# A minibinder against an SRPBCC family protein

A tryptophan, set in a helix with two leucines close by, is the most distinctive residue of this site on an SRPBCC family protein. Around it lie a second helix, short stretches of strand and several loops, many of them bearing arginines. The binder is a helical miniprotein of 80 residues.

Target: MATTHRDMPCGSGAVSEVLADGWLFGLWVVGSSRIRDVDAGWPAEGAKIHHSFGVWPLLIDDVTECLGWQPDQRIELLARGWPAGEASVVLTIEDRAAGCRVTIVEDAVKGPGTLVPRPLRSAMLHWRNVESLRRLEYLAVGQAARPTVHHRSSHSLDEGPAEREEKS

Starting binder: DEEKRRRIKMQLLALFDELYRAIGDEPPDGQGLFYMPDKLFYVWARNAIEKHAKEHADNPRVQAIVAELREVLEEYKATL

Structure prediction before any mutation:
Amino acid sequence: MATTHRDMPCGSGAVSEVLADGWLFGLWVVGSSRIRDVDAGWPAEGAKIHHSFGVWPLLIDDVTECLGWQPDQRIELLARGWPAGEASVVLTIEDRAAGCRVTIVEDAVKGPGTLVPRPLRSAMLHWRNVESLRRLEYLAVGQAARPTVHHRSSHSLDEGPAEREEKS
Amino acid sequence: DEEKRRRIKMQLLALFDELYRAIGDEPPDGQGLFYMPDKLFYVWARNAIEKHAKEHADNPRVQAIVAELREVLEEYKATL
Repeated sequence: MATTHRDMPCGSGAVSEVLADGWLFGLWVVGSSRIRDVDAGWPAEGAKIHHSFGVWPLLIDDVTECLGWQPDQRIELLARGWPAGEASVVLTIEDRAAGCRVTIVEDAVKGPGTLVPRPLRSAMLHWRNVESLRRLEYLAVGQAARPTVHHRSSHSLDEGPAEREEKS
Repeated sequence: DEEKRRRIKMQLLALFDELYRAIGDEPPDGQGLFYMPDKLFYVWARNAIEKHAKEHADNPRVQAIVAELREVLEEYKATL
């Protein structure tokens, strides 16, 4: 189990908005592959991010599933690195006077990663998550500075103004 | 500074992700682009923005994202 935290100069809402956009996971999660698809209900419980990671000519399909979502507060994830295994990830957001604190608790729960001795496994996960939180801050701060462009919700159906069909 | 430059670069990558989704195309590897040397990334980004602006001139959503990309790219250039 590895615990990593970072104080961020943005509100918890800005972090929450980045987490709610599953397409951004490929940018801030170190080691994440390209995002191929995000379930329409992300980050509802059971919704998945579908990503692939590969070196030519091998392509590995990876899935991250949301196990629980509390906006502005918490997300629970099961990250699958098929065929490499699964990791439990809990990210929490706590309000602070000057912004927020984001904490990641991560551990390997299935696969070859569980064979790595705990002290080494914890250090490796911590190191990776230090950079991931740094990138998460970059996205969250950017979104807080430019909300009009990054204010993408899960309304991928948007066609601009609502269309009305005239009937005769 | 370096931290500001990295922050703006990440903002550009997020906007590019949105751009490619609006076009319906697969974006390039965002982590690879993040590690690309900053001056090379600038040239790549400038060329990509203008290419897609031309190719999708009649798409209002693409043009809105391009406008934001251009603005943020100028901020990025100022850090180089």

All structures and effects described here come from computational prediction, and none from measurement. Each variant is compared with the parent, the best design up to that point.

## 1. Position 26

Replacing E with L at position 26, in the loop after the binder's first helix, is predicted to boost binding greatly. The glutamate forms a salt bridge with target R34, whereas the leucine lies against target W23 and R36, and the backbone of binder P27 gains a hydrogen bond to R34. Nonpolar contact with the indole ring and the arginine's stem appears to be worth more than the ion pair. This variant becomes the parent.

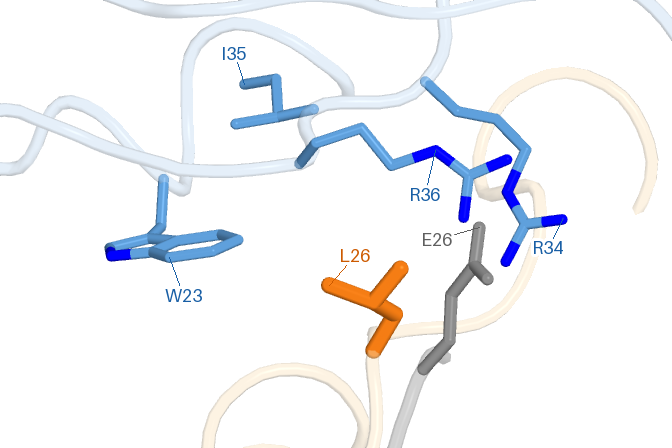
E to L at position 26, with the old side chain gray, the new one orange, and target W23, R34, I35 and R36 blue. Dashes in these pictures mark polar contacts in a single prediction; some don't hold up in repeat predictions, and the text doesn't count them.

## 2. Position 6

R to Y at position 6, in the first helix, is predicted to diminish binding. The arginine pairs with target E131 and hydrogen-bonds to Y138, despite the nearby positive charges of R134 and R135. Tyrosine rests against this group but offers E131 only a neutral hydrogen bond, so the lost salt bridge may be the cost. The parent stays.

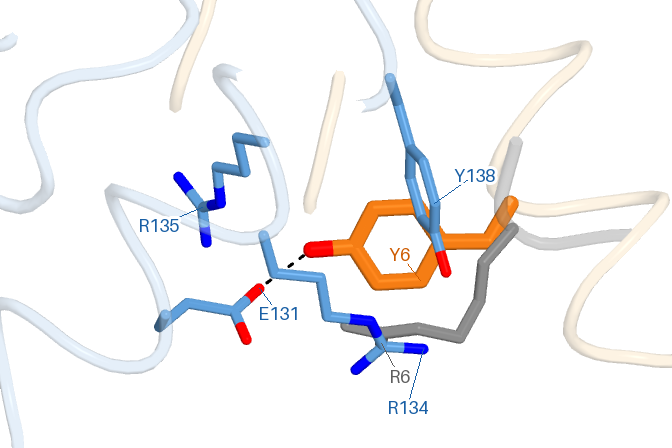
R to Y at position 6, with target E131, R134, R135 and Y138.

## 3. Positions 14 and 35

Together, A to G at position 14 and Y to E at position 35 are predicted to boost binding. In the first helix, glycine only grazes target L27 and L139, much as alanine does. In the second, a hydrogen bond to target R135 becomes a salt bridge. Charge pairing is a plausible explanation, although neither replacement is tested alone. Both carry forward.

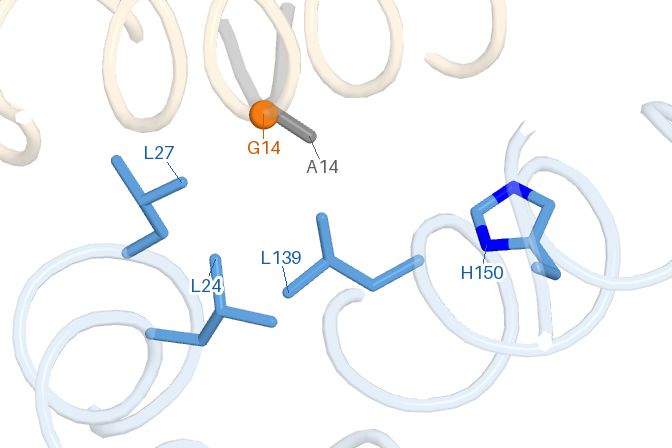
A to G at position 14, with target L24, L27, L139 and H150.

## 4. Position 21

With R to F at position 21, in the first helix, predicted binding diminishes. The arginine forms a salt bridge with target D21 and leans on W23. Phenylalanine gives up both and meets target L157 instead, apparently a poor exchange. It is not kept.

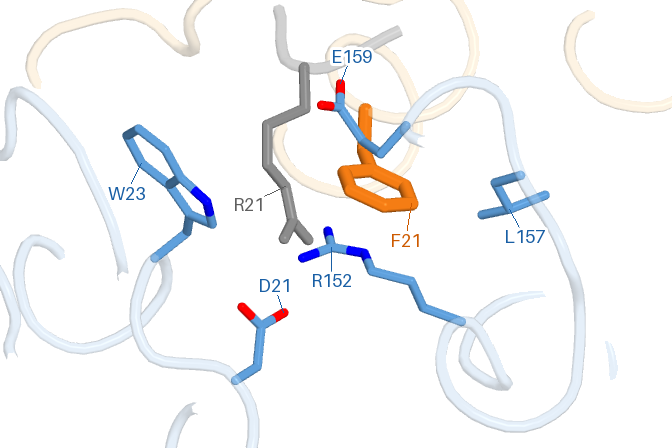
R to F at position 21, with target D21, W23, R152, L157 and E159.

## 5. Positions 10 and 29

M to L at position 10, combined with D to S at position 29, is predicted to diminish binding sharply. In the parent, the first-helix methionine nestles among target L27, R135, Y138 and L139, while the loop aspartate merely brushes R34. The variant has no reliable modelled pose, so its contacts cannot be read. A branched leucine might fit poorly where a flexible methionine sits, but the pair leaves this unproven. Neither is retained.

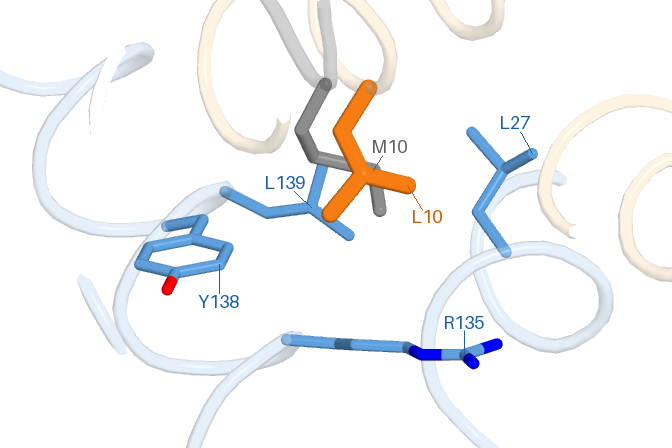
M to L at position 10, with target L27, R135, Y138 and L139.

## 6. Position 26

L to Q at position 26 is predicted to diminish binding by a large margin. Glutamine hydrogen-bonds to the backbone of target I35, but the packing against W23 and R36 disappears, as does the bond from binder P27 to target R34. A polar group seems unable to substitute for nonpolar surface here, and leucine remains.

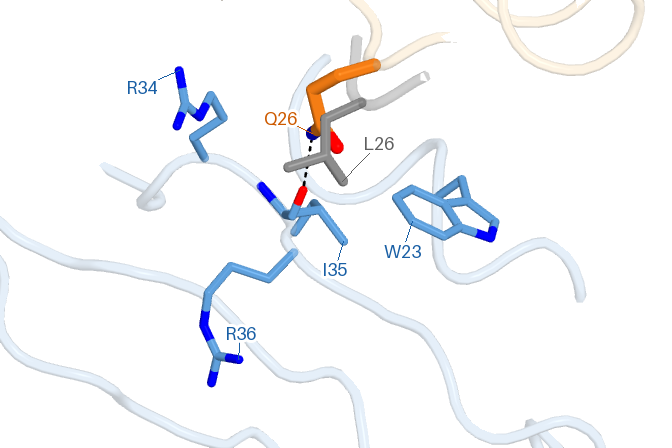
L to Q at position 26, with target W23, R34, I35 and R36.

## 7. Positions 11 and 68

Q to A at position 11 and E to A at position 68 leave predicted binding about the same. The first removes a contact with target G142. The second, in the fourth helix, trades a salt bridge with target R146 for packing against V149. Either these interactions matter little or the changes offset each other. The parent is unchanged.

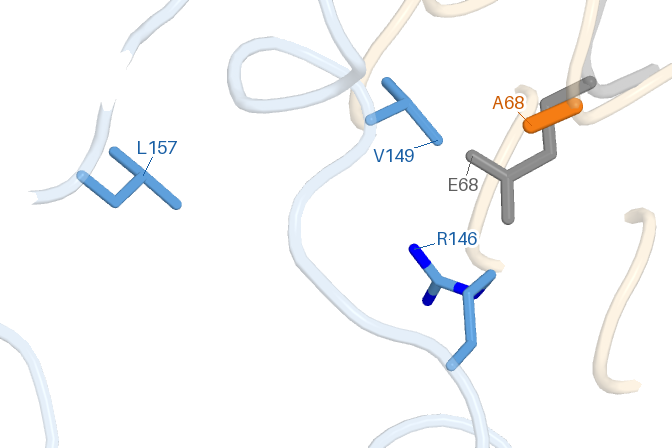
E to A at position 68, with target R146, V149 and L157.

## 8. Positions 17 and 64

The combination of D to N at position 17 and A to E at position 64 is predicted to boost binding. The aspartate, in the first helix, sits near the like charge of target D21. Asparagine removes that charge, keeps contact with L24 and hydrogen-bonds to the backbone of W23. The new glutamate in the fourth helix only skims target T148. Relieved repulsion could explain the gain, but the pose also shifts, and the credit cannot be divided. This variant is the new parent.

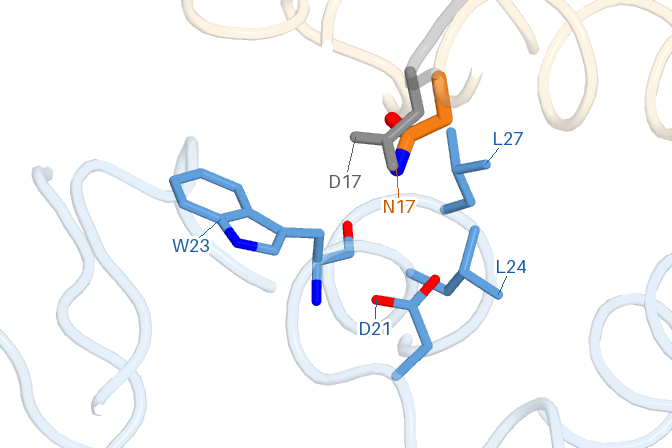
D to N at position 17, with target D21, W23, L24 and L27.

## 9. Positions 3 and 26

Pairing E to A at position 3 with L to A at position 26 is predicted to diminish binding greatly. Near the start of the first helix, the glutamate packs against and hydrogen-bonds to target Y138, which alanine scarcely reaches. The loop loses its hold on target W23 and R36. Both losses may contribute, and the variant is dropped.

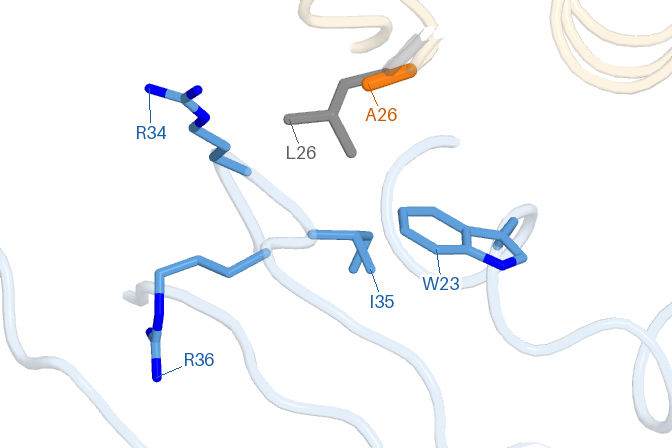
L to A at position 26, with target W23, R34, I35 and R36.

## 10. Positions 13 and 14

With L to F at position 13 and G to L at position 14, binding is predicted to diminish steeply. Phenylalanine still contacts target L27, and the new leucine reaches L24, L139, G142, Q143 and H150. However, binder M10 loses target L27, and binder N17 loses its bond to W23. The added bulk probably disturbs the seating of the first helix. The parent stands.

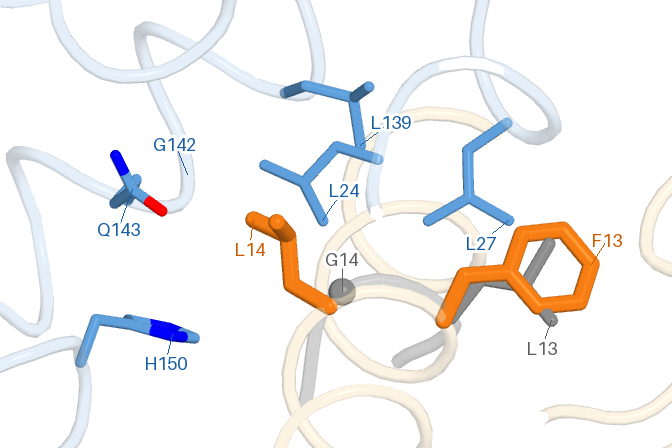
L to F at position 13 and G to L at position 14, with target L24, L27, L139, G142, Q143 and H150.

## 11. Positions 29 and 71

D to A at position 29, along with E to W at position 71, is predicted to diminish binding. The loop residue grazes target R34 in either form. In the fourth helix, a salt bridge to target R146 gives way to a tryptophan with no stable partner. That is the more visible loss, though its effect is not isolated. Both replacements are discarded.

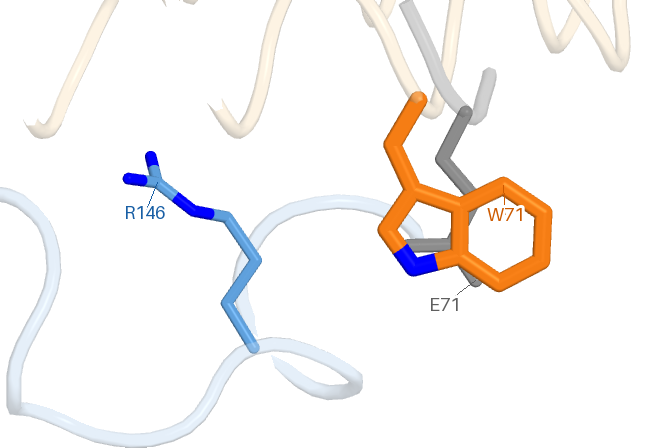
E to W at position 71, with target R146.

## 12. Positions 17 and 56

N to H at position 17 and H to Y at position 56 make little difference to predicted binding. Histidine packs against target W23 and L24, perhaps making up for the asparagine's hydrogen bond. Position 56, in a loop, has no lasting target contact with either side chain. The parent is retained.

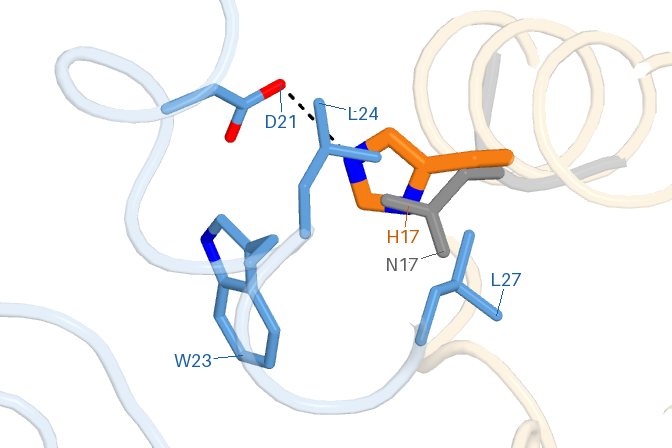
N to H at position 17, with target D21, W23, L24 and L27.

## 13. Position 10

On its own, M to D at position 10 is predicted to diminish binding severely. No dependable pose emerges. Aspartate would put a short, charged side chain among target L27, Y138 and L139, at a likely cost in packing and desolvation that nearby R135 does not repay. Methionine stays.

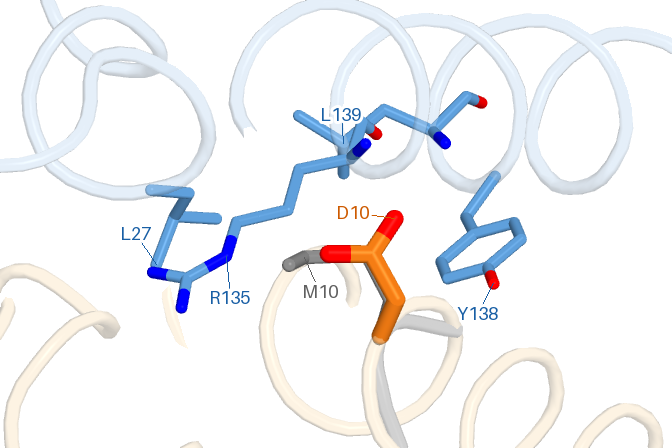
M to D at position 10, overlaid on the parent's pose, with target L27, R135, Y138 and L139.

## 14. Position 26

L to A at position 26, this time alone, is predicted to diminish binding. Alanine just touches target I35 and seems too short to cover W23 and R36. The decline is smaller than in variant 9, which suggests that binder E3 also contributes. Leucine is kept.

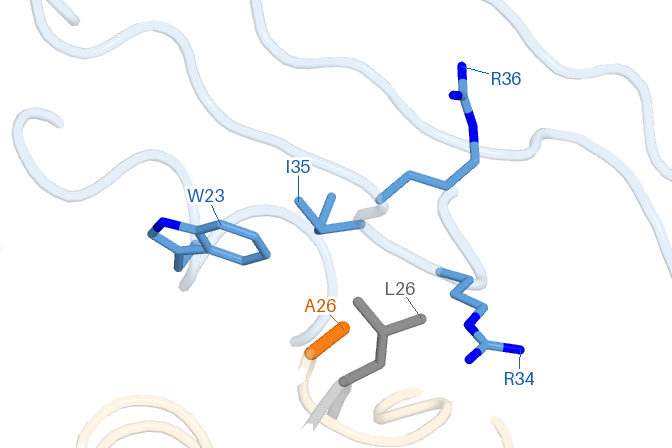
L to A at position 26, with target W23, R34, I35 and R36.

## 15. Position 34

Predicted binding diminishes with F to Y at position 34, in the second helix. Both rings lie against target R135, but in the variant binder R6 loses its salt bridge to target E131. The hydroxyl may disturb this charged cluster, although the contacts do not show how. The parent keeps phenylalanine.

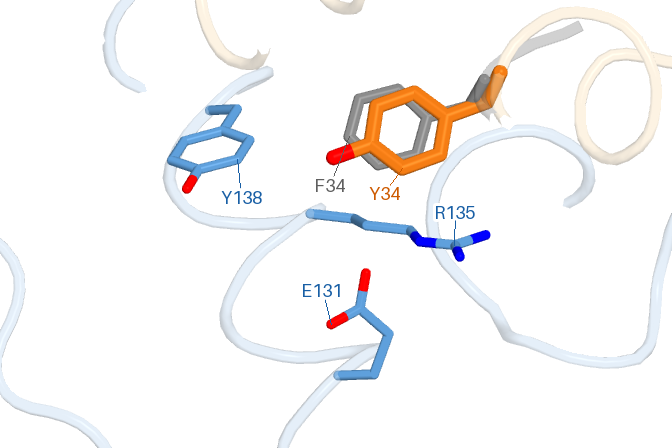
F to Y at position 34, with target E131, R135 and Y138.

## 16. Position 61

R to Q at position 61, in the fourth helix, is predicted to diminish binding. Arginine hydrogen-bonds to the backbone of target V149, while the shorter glutamine only brushes R152. The salt bridge from binder E68 to target R146 also goes, suggesting that the arginine helps hold this target loop in place. The replacement is not adopted.

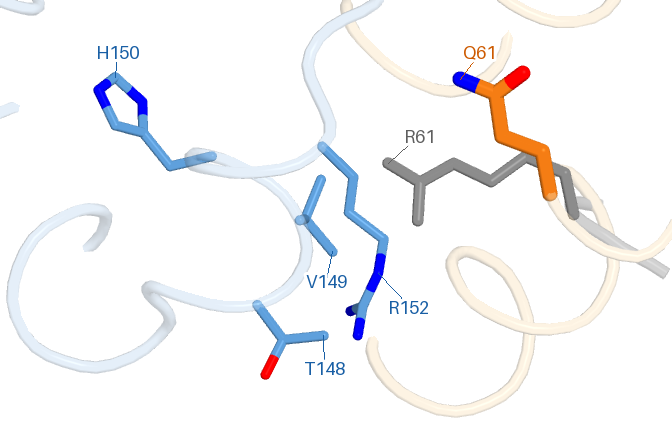
R to Q at position 61, with target T148, V149, H150 and R152.

## 17. Positions 31 and 72

Q to T at position 31 and V to D at position 72 leave predicted binding essentially unchanged. In the second helix, glutamine hydrogen-bonds to target R135 and the backbones of G26 and V29, whereas threonine bonds to G26 and S32. In the fourth helix, the aspartate gains a salt bridge to target R146 as binder E71 loses its own. Both look like even trades, and the parent stays.

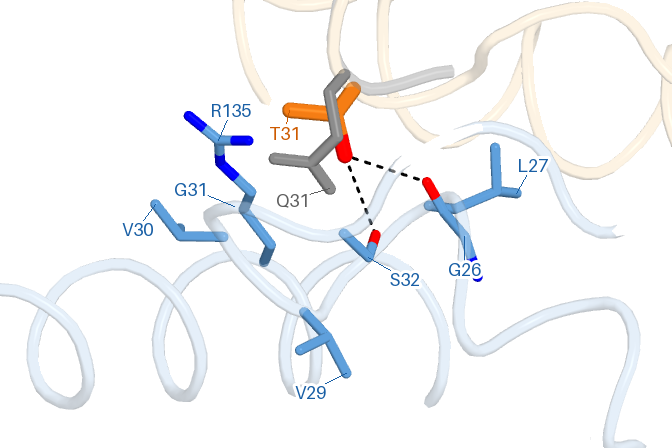
Q to T at position 31, with target G26, L27, V29, V30, G31, S32 and R135.

## The resulting design

Variant 8 is the best overall, with a confidently modelled interface and predicted binding far above that of the start. It carries G14, N17, L26, E35 and E64.

Final binder: DEEKRRRIKMQLLGLFNELYRAIGDLPPDGQGLFEMPDKLFYVWARNAIEKHAKEHADNPRVQEIVAELREVLEEYKATL

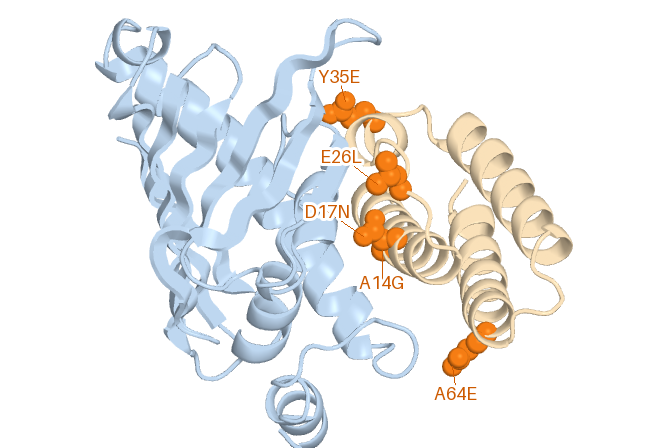
The final complex, with the target pale blue, the binder pale orange, and side chains that differ from the start as orange spheres.

## What the target wants

The predictions favor two nonpolar anchors on the binder: M10 among target L27, Y138 and L139, and L26 against target W23 and R36. Between them, the first helix appears to need close seating, with a small residue at position 14 and an uncharged one at 17, though that evidence comes from paired replacements.

Around this core, the models favor complementary polar groups. Binder R6 pairs with target E131, R21 with D21, and E35 with R135, against which binder F34 also rests. Binder E3 engages target Y138, R61 reaches the backbone of V149, and acidic residues on the fourth helix face R146, where the exact partner seems flexible.

The predictions argue against a charge at position 10, a polar or shortened side chain at 26, added bulk at 13 and 14 together, a hydroxyl on the ring at 34, and the loss of arginine at 6, 21 or 61.